Researcher: The surface to be covered is a largely helical patch, with adjoining loops, on a DUF3316 domain-containing protein from Vibrio. The binder is a nanobody, and numbering runs sequentially along each chain.

The target sequence is: MIKVVSIATILMIASTAATAGGYRMYSDTKVVNGDSAISKEAAYAQGRDIISDIDSMSSQELTRHLSLGLWHPEVTRSLEIKDSTVTLTEKMGADGQITYQPVVHVDYNYRAFDRD

The starting nanobody is: EVQLVESGGGVVQPGGSLRLSCAASGFTFSSYFMSWVRQAPGKGPEWVSSISRKGALTLYADSVKGRFTISRDNSKNTLYLQMNSLRPEDTALYYCARDNGNGRGGGLLDGIDHSSQGTLVTVSS

Predicted complex (target, then binder):
């Protein structure tokens, strides 16, 4: 299995702010791609392992290793994963072989001072 | 008592390959992120790659993406770095490091609490 997993570039995803002025709650999503596999079962198993690894991370590990850009200690402490889901991207190569790439969507919250 | 012992360094020509190994003892290996760090002569330490506890997430510095592959075997308490398409600028002391996740700051080196002594990799024509 060729490892193509890198921490994906953070995609522009809608953020919501819950309060006016001062301290706000934000929601965002991080996309984490796994390695392509030759079966759906292997791809989903890899996705479950990615979720398990993410679920084991402290908020500091999350901000550091998922490149969330949230380095203020108060922001880091408030980081909370809401949900993690796995979808598969199916591709057929030139040789006709079908592969499946697990794509993990990690939804999270954090609290930060008003950035505007 | 935490011990990290690396091996596999040496001299190779540009375009060559090496595989580094790091044997871990004195702690529960599978409970930690692990990293490879390198230090070129006259330079500060440079983060190279990290791997999550189960190995499902891998991270690479841009300078090594596509050429280096980090892996781990938790049943053997061993961390690996496969280095392909080596370049002269990859010449450095390479060491493995344990990341406990509780360091201050957001840098990929800031979580490291233990490191090995290092193995020299020299890429020269």
């Amino acid at each position: 299995m060729i490892k193509v997993v890198s921490i994906a570039t953070i995609l522009m995803i809608a953020s919501t702010a819950a309060t006016a002025g001062g301290y706000r709650m934000y929601s965002d999503t991080k996309v984490v791609n796994g390695d392509s596999a030759i079966s759906k079962e292997a791809a989903y198993a890899q996705g479950r392992d990615i979720i398990s690894d993410i679920d084991s991370m402290s908020s500091q590990e999350l901000t550091r290793h998922l490149s969330l850009g949230l380095w203020h200690p108060e922001v880091t402490r408030s980081l909370e994963i809401k949900d993690s889901t796995v979808t598969l991207t199916e591709k057929m190569g030139a040789d006709g072989q079908i592969t499946y790439q697990p794509v993990v969507h990690v939804d999270y919250n954090y609290r930060a001072f008003d950035r505007d | 008592e935490v011990q990290l012992v690396e091996s596999g360094g040496g001299v190779v020509q540009p375009g060559g390959s090496l595989r580094l190994s790091c044997a871990a003892s004195g702690f529960t290996f599978s409970s930690y992120f692990m990293s490879w760090v390198r230090q070129a002569p006259g330079k500060g330490p440079e983060w190279v790659s990290s791997i999550s506890r189960k190995g499902a997430l891998t991270l690479y510095a841009d300078s090594v993406k596509g050429r280096f592959t980090i892996s781990r075997d938790n049943s053997k308490n061993t961390l690996y770095l496969q280095m392909n398409s080596l370049r002269p600028e990859d010449t450095a002391l390479y060491y493995c490091a344990r990341d406990n996740g509780n360091g201050r700051g957001g840098g990929l080196l800031d979580g490291i609490d233990h490191s090995s002594q290092g193995t020299l990799v020299t890429v020269s024509s």

How do they meet?

Modeller: Every structure and binding effect here is computed rather than measured. In the binder's CDR2, Ser52 hydrogen-bonds to target Asp53, while Arg53 and Lys54 form salt bridges with target Glu61 and Asp49, respectively. Phe33 in CDR1 rests against target Met57 and His65.

Researcher: Suppose the running best, for now the starting nanobody, acquires Arg53→His/Gly103→Trp. Which way does binding move?

Modeller: Sharply downward, the prediction says. Binder Arg53 hydrogen-bonds to target Ser56 besides pairing with Glu61, while Gly103 in CDR3 grazes target Gln60 and Arg64. The variant has no reliable docked arrangement, so I can't separate lost polar contacts from added bulk.

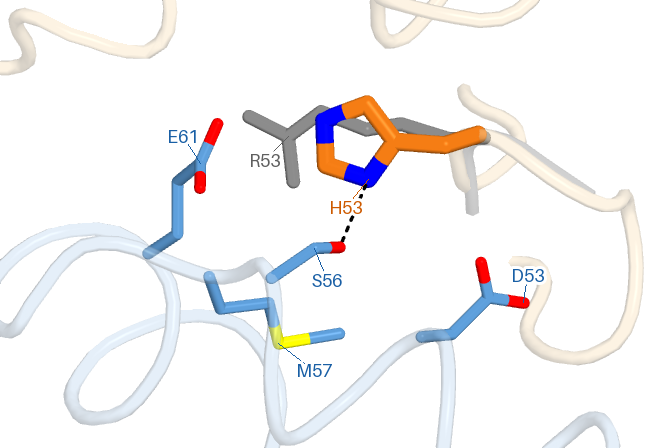
Arg53→His, with the old side chain gray, the new one orange, and target Asp53, Ser56, Met57 and Glu61 blue. Only one of the repeated predictions is pictured each time, with dashes for its possible hydrogen bonds; the description keeps to bonds found in a majority of the models.

Researcher: Is Phe33→Ile/Gly106→Leu/Leu108→Pro an upgrade?

Modeller: Yes, a predicted upgrade, and it becomes the running best. Binder Ile33 keeps target His65 but trades Met57 for Glu61. In the binder's framework, Leu106 finds no lasting partner, and Pro108 only brushes target Arg64, where leucine packed. The binder also shifts, bringing its Leu59 against that arginine, so no single mutation can take the credit.

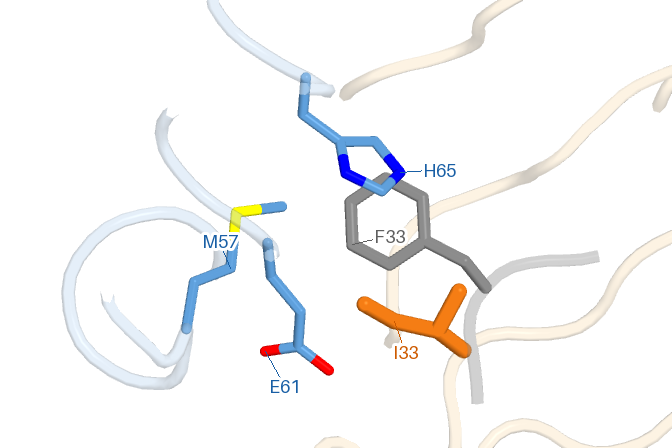
Phe33→Ile beside target Met57, Glu61 and His65.

Researcher: In what direction, if any, does Ile33→Arg move binding?

Modeller: Steeply downward, as modelled. Isoleucine lies against target Glu61 and His65, whereas with arginine the binder can't be placed with confidence. A nearby glutamate might seem to invite a positive charge, but this site probably accommodates a long, charged side chain poorly.

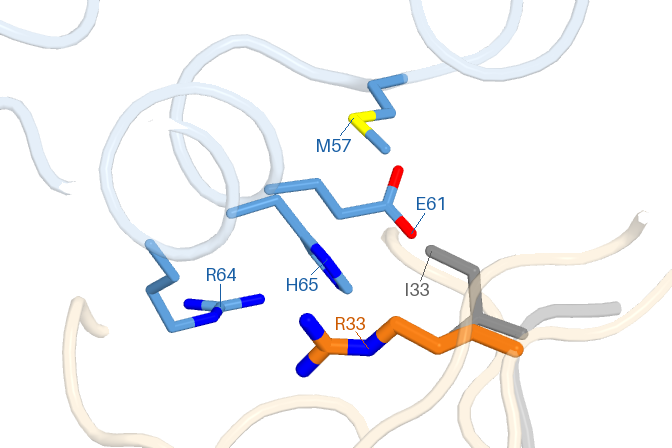
Ile33→Arg with target Met57, Glu61, Arg64 and His65.

Researcher: If the running best picks up Ile33→Tyr/Gly55→Phe/Arg104→Gln, where does binding go?

Modeller: Far downward in the prediction. Tyr33 keeps isoleucine's partners and adds a hydrogen bond to target His65. Phe55 in CDR2 only skims target Asp53, as glycine does, and framework Gln104 loses a faint contact with target Gln60. Binder Lys54 lets go of target Asp49, though contacts form elsewhere. No single culprit emerges.

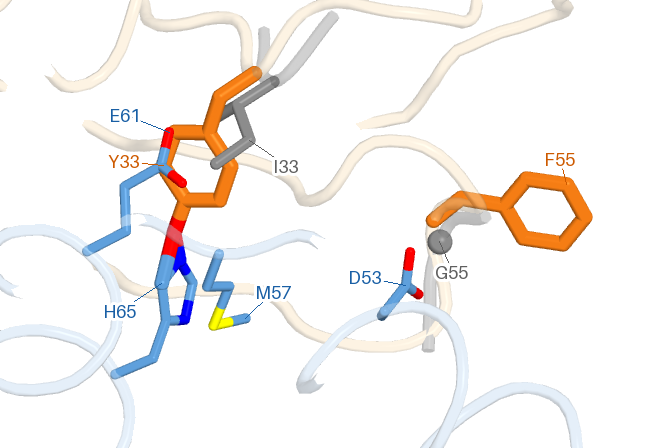
Ile33→Tyr/Gly55→Phe with target Asp53, Met57, Glu61 and His65.

Researcher: Does Gly103→Ser/Arg104→Asp count as an upgrade?

Modeller: Yes, predicted binding improves, and both mutations carry forward. Ser103 grazes target Gln60 much as glycine does, Asp104 has no stable partner, and binder Leu106 now leans on that glutamine. These contacts explain little. Swapping positive charge for negative may suit a region containing target Arg64, but neither mutation is isolated.

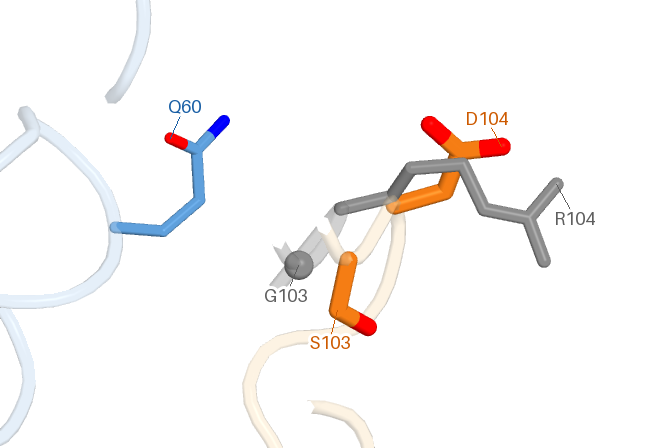
Gly103→Ser/Arg104→Asp near target Gln60.

Researcher: Which way, if at all, does Arg53→Leu shift binding?

Modeller: Downward, by prediction. Leucine hardly reaches target Asp53 and Ser56, giving up arginine's hydrogen bonds to Ser56 and its salt bridge with Glu61. A hydrocarbon side chain can supply neither, which probably accounts for the decline.

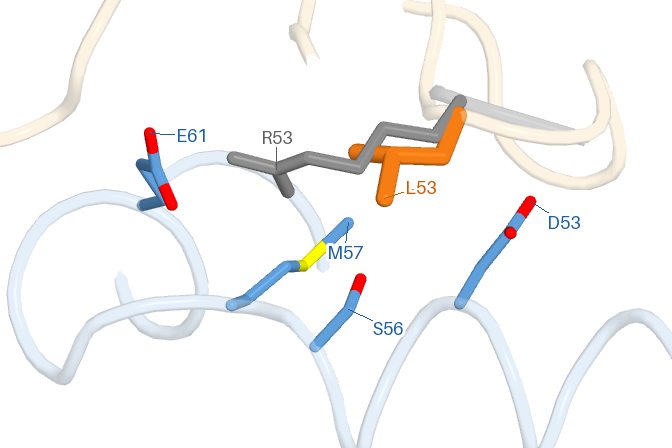
Arg53→Leu with target Asp53, Ser56, Met57 and Glu61.

Researcher: Imagine the running best with Gly101→Asn. Where does binding head?

Modeller: It is expected to fall. This CDR3 glycine lightly touches target Ser58 and Glu61. Asparagine makes a backbone hydrogen bond to the former and packs against the latter, while binder Lys54 loses its packing against target Asp49. The local contacts look richer, so they don't readily explain the result.

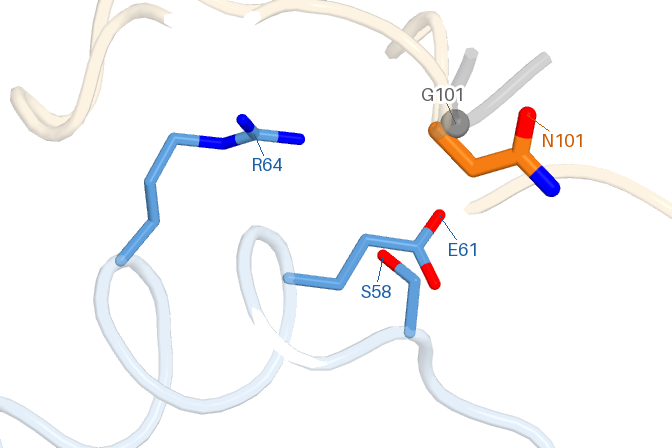
Gly101→Asn among target Ser58, Glu61 and Arg64.

Researcher: Would Gly55→Tyr/Gly101→Phe be an upgrade?

Modeller: No, a large predicted downgrade. Where the glycines make only glancing contact, Tyr55 hydrogen-bonds to target Asp49 and Asp53, and Phe101 lies against target Glu61 and Arg64. However, binder Lys54 stops packing against target Ser52 and Asp53. Fitting two aromatic rings in place of glycines may disturb the loops.

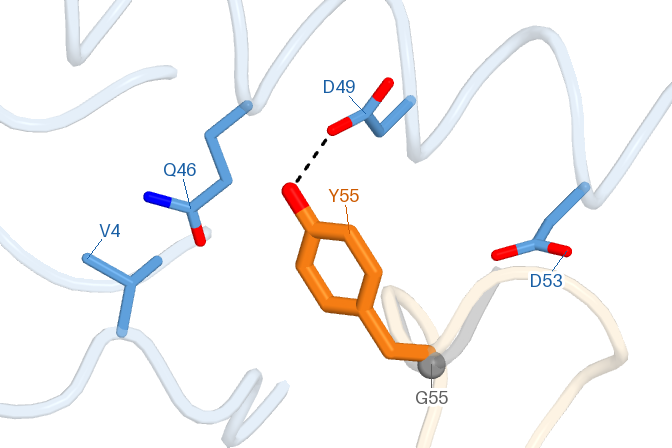
Gly55→Tyr with target Val4, Gln46, Asp49 and Asp53.

Researcher: In what direction, if any, does Asp99→Leu take binding?

Modeller: Computed binding stays about level, and the running best keeps Asp99. This CDR3 aspartate forms a salt bridge with target Arg64 but sits near the like charge of target Glu61. Leucine has no persistent contact, so losing an attraction and a repulsion together may roughly cancel.

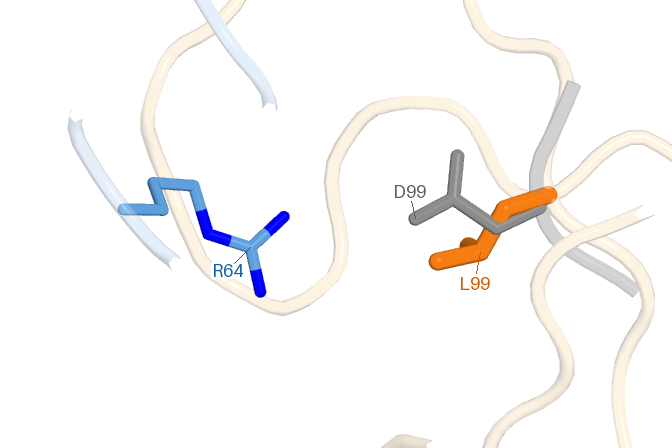
Asp99→Leu near target Arg64.

Researcher: Say the running best gains Gly55→Asn/Gly107→Ser. Which way does binding go?

Modeller: Downward, as modelled. Before and after, binder position 55 just brushes target Asp53, and framework position 107 does the same with target Arg64. Binder Lys54 parts from target Asp49, and binder Leu106 from target Gln60, while other contacts appear. Lost glycine flexibility could matter, but the cause is unclear.

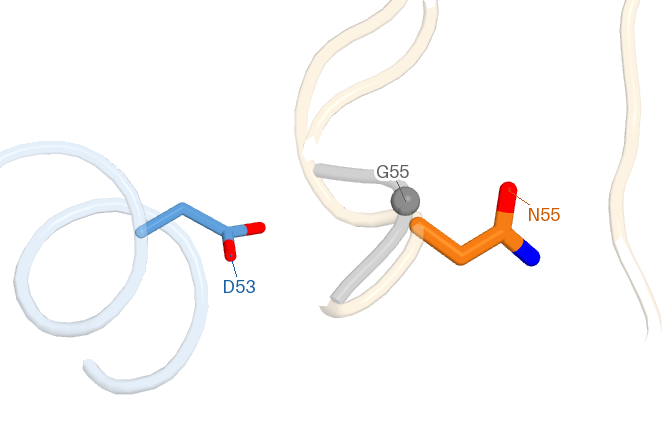
Gly55→Asn beside target Asp53.

Researcher: Is Arg53→Asn/Ala56→Asn/Ser103→Arg an upgrade?

Modeller: No, a severe predicted downgrade, with no trustworthy bound arrangement. The variant removes the arginine that holds target Ser56 and Glu61, enlarges a CDR2 alanine nestled against target Asp49 and Ile50, and replaces a serine skimming target Gln60. Losing Arg53 plausibly contributes, though the others may too.

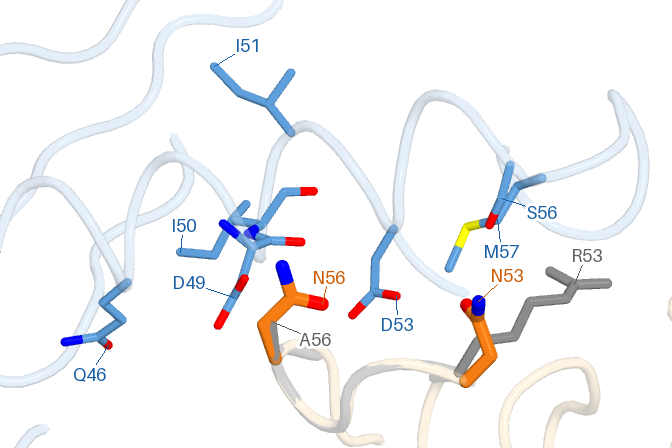
Arg53→Asn/Ala56→Asn, overlaid on the earlier design's pose, with target Asp49, Ile50, Asp53 and Ser56.

Researcher: Where, if anywhere, does Arg53→Ile/Leu57→Ile move binding?

Modeller: Downward in the prediction. Ile53 rests against target Ser56 but lacks arginine's hydrogen bonds and salt bridge. Also in CDR2, Ile57 exchanges target Met57 for Ile50, Asp53 and Ile54. The new packing apparently doesn't repay the lost polar contacts.

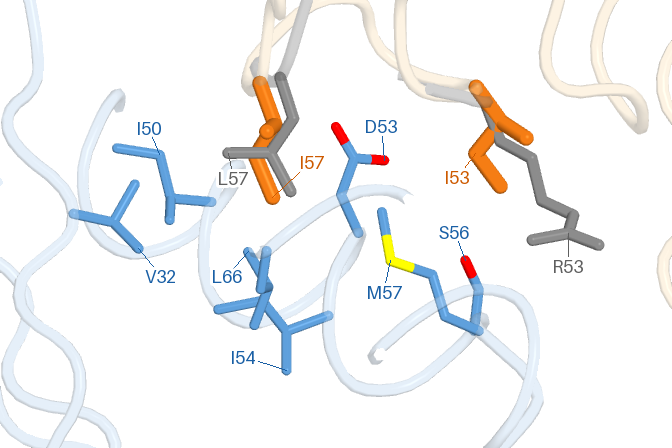
Arg53→Ile/Leu57→Ile with target Ile50, Asp53, Ile54, Ser56 and Met57.

Researcher: If the running best takes Ile33→Phe, restoring the starting residue, which way does binding move?

Modeller: It is predicted to drop. Phenylalanine packs against target Met57 and His65 instead of Glu61 and His65, and binder Lys54 loses its salt bridge to target Asp49, although hydrogen bonds form elsewhere. This isolates position 33 and suggests that compact isoleucine fits better in this background.

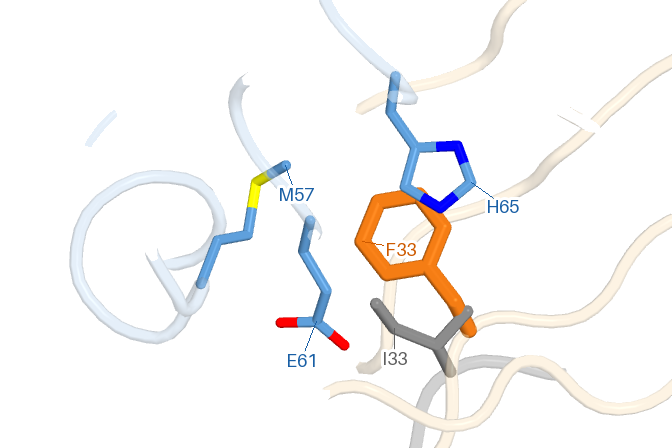
Ile33→Phe beside target Met57, Glu61 and His65.

Researcher: Is Gly101→Pro an upgrade?

Modeller: Yes, a predicted upgrade, and it joins the running best. Proline turns glycine's light touches into a backbone hydrogen bond with target Ser58 and packing against Glu61. Binder Ile33 gains target Met57, and binder Asp99 hydrogen-bonds to target His65. Asparagine makes the same local contacts as proline yet fares worse, so the advantage may come from the ring restraining the loop. Binder Arg53 loses a hydrogen bond to target Ser56, and binder Lys54 its salt bridge to target Asp49, so that bridge seems dispensable.

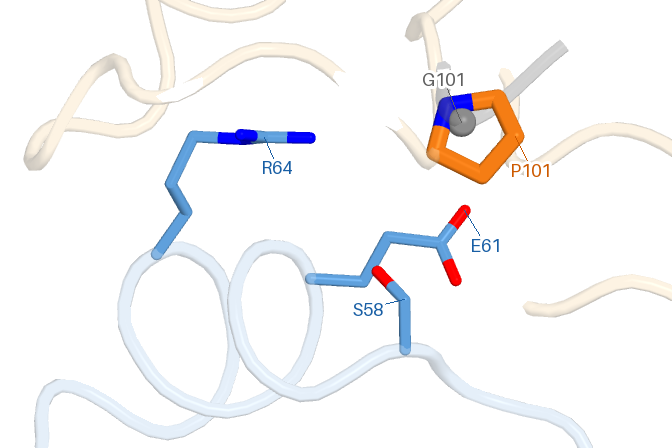
Gly101→Pro among target Ser58, Glu61 and Arg64.

Researcher: In what direction, if any, does Asp110→Glu push binding?

Modeller: Predicted binding stays about where it is, so the mutation isn't kept. The framework aspartate scarcely meets target Arg64, and glutamate has no lasting contact. Keeping the same charge at the interface's edge presumably changes little.

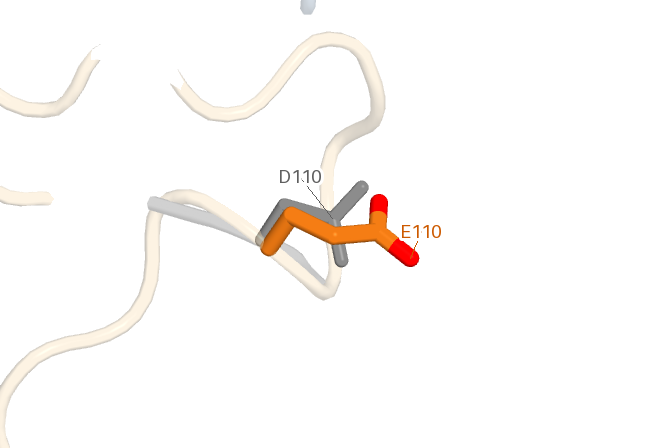
Asp110→Glu, with no target residue near enough to draw.

Researcher: Suppose the running best acquires Asp104→Lys/Gly107→Ser. Where does binding go?

Modeller: Probably nowhere; the prediction is about flat, and neither mutation is kept. In the running best, Asp104 now hydrogen-bonds to target Gln60, rests on Pro73 and pairs with Arg77. Lysine merely grazes target Gln60 and Arg64, and binder position 107 stays marginal. Binder Leu106 moves from target Trp71 and His72 to Leu70, while binder Pro108 settles against target Arg64 and His65, which may compensate.

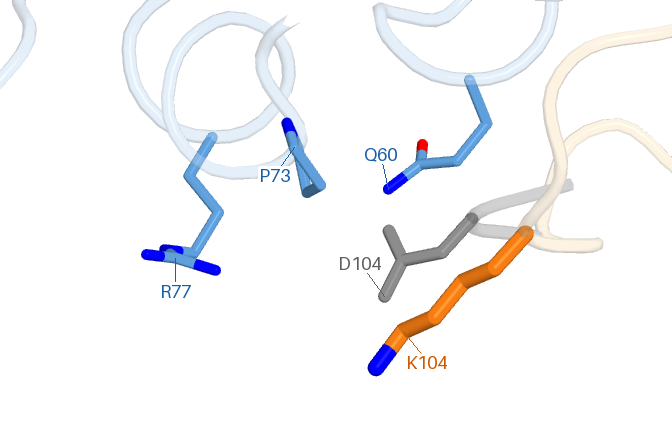
Asp104→Lys with target Gln60, Pro73 and Arg77.

Researcher: Which design comes out best overall?

Modeller: The one carrying Phe33→Ile/Gly101→Pro/Gly103→Ser/Arg104→Asp/Gly106→Leu/Leu108→Pro. Its predicted binding is far better than the starting nanobody's, and its interface is modelled with confidence.

Its sequence is: EVQLVESGGGVVQPGGSLRLSCAASGFTFSSYIMSWVRQAPGKGPEWVSSISRKGALTLYADSVKGRFTISRDNSKNTLYLQMNSLRPEDTALYYCARDNPNSDGLGPLDGIDHSSQGTLVTVSS

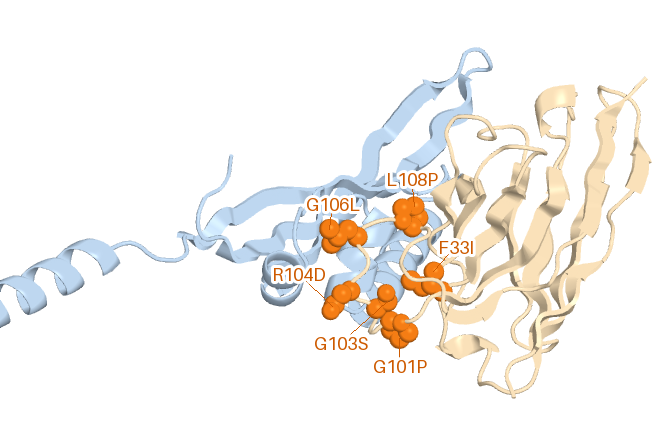
The whole final complex, with the target pale blue, the binder pale orange, and side chains that differ from the start as orange spheres.

Researcher: What does this target want from a binder?

Modeller: The predictions favor a polar grip from CDR2, especially arginine at binder position 53, reaching target Glu61 and the backbone of Ser56. Binder Ser52, Lys54 and Ala56 all hydrogen-bond to target Asp53, the latter two through the backbone. At binder position 33 they favor a compact, branched hydrophobe against target Met57, Glu61 and His65, with binder Leu59 also covering that histidine.

At binder position 101 they favor proline, beside target Ser58 and Glu61. Nearby, the backbones of binder Asn100, Ser103 and Gly105 engage target Arg64, and binder Leu106 lies against target Trp71 and His72. Binder Asp99 and Asp104 form salt bridges, yet both appear replaceable.

The predictions discourage replacing binder Arg53, putting arginine or an aromatic ring at position 33, and using asparagine at 101. Every variant that replaces binder Gly55 also fares worse, though always alongside other mutations. Extra contacts alone are a poor guide on this surface, since several variants gain them and still lose predicted binding.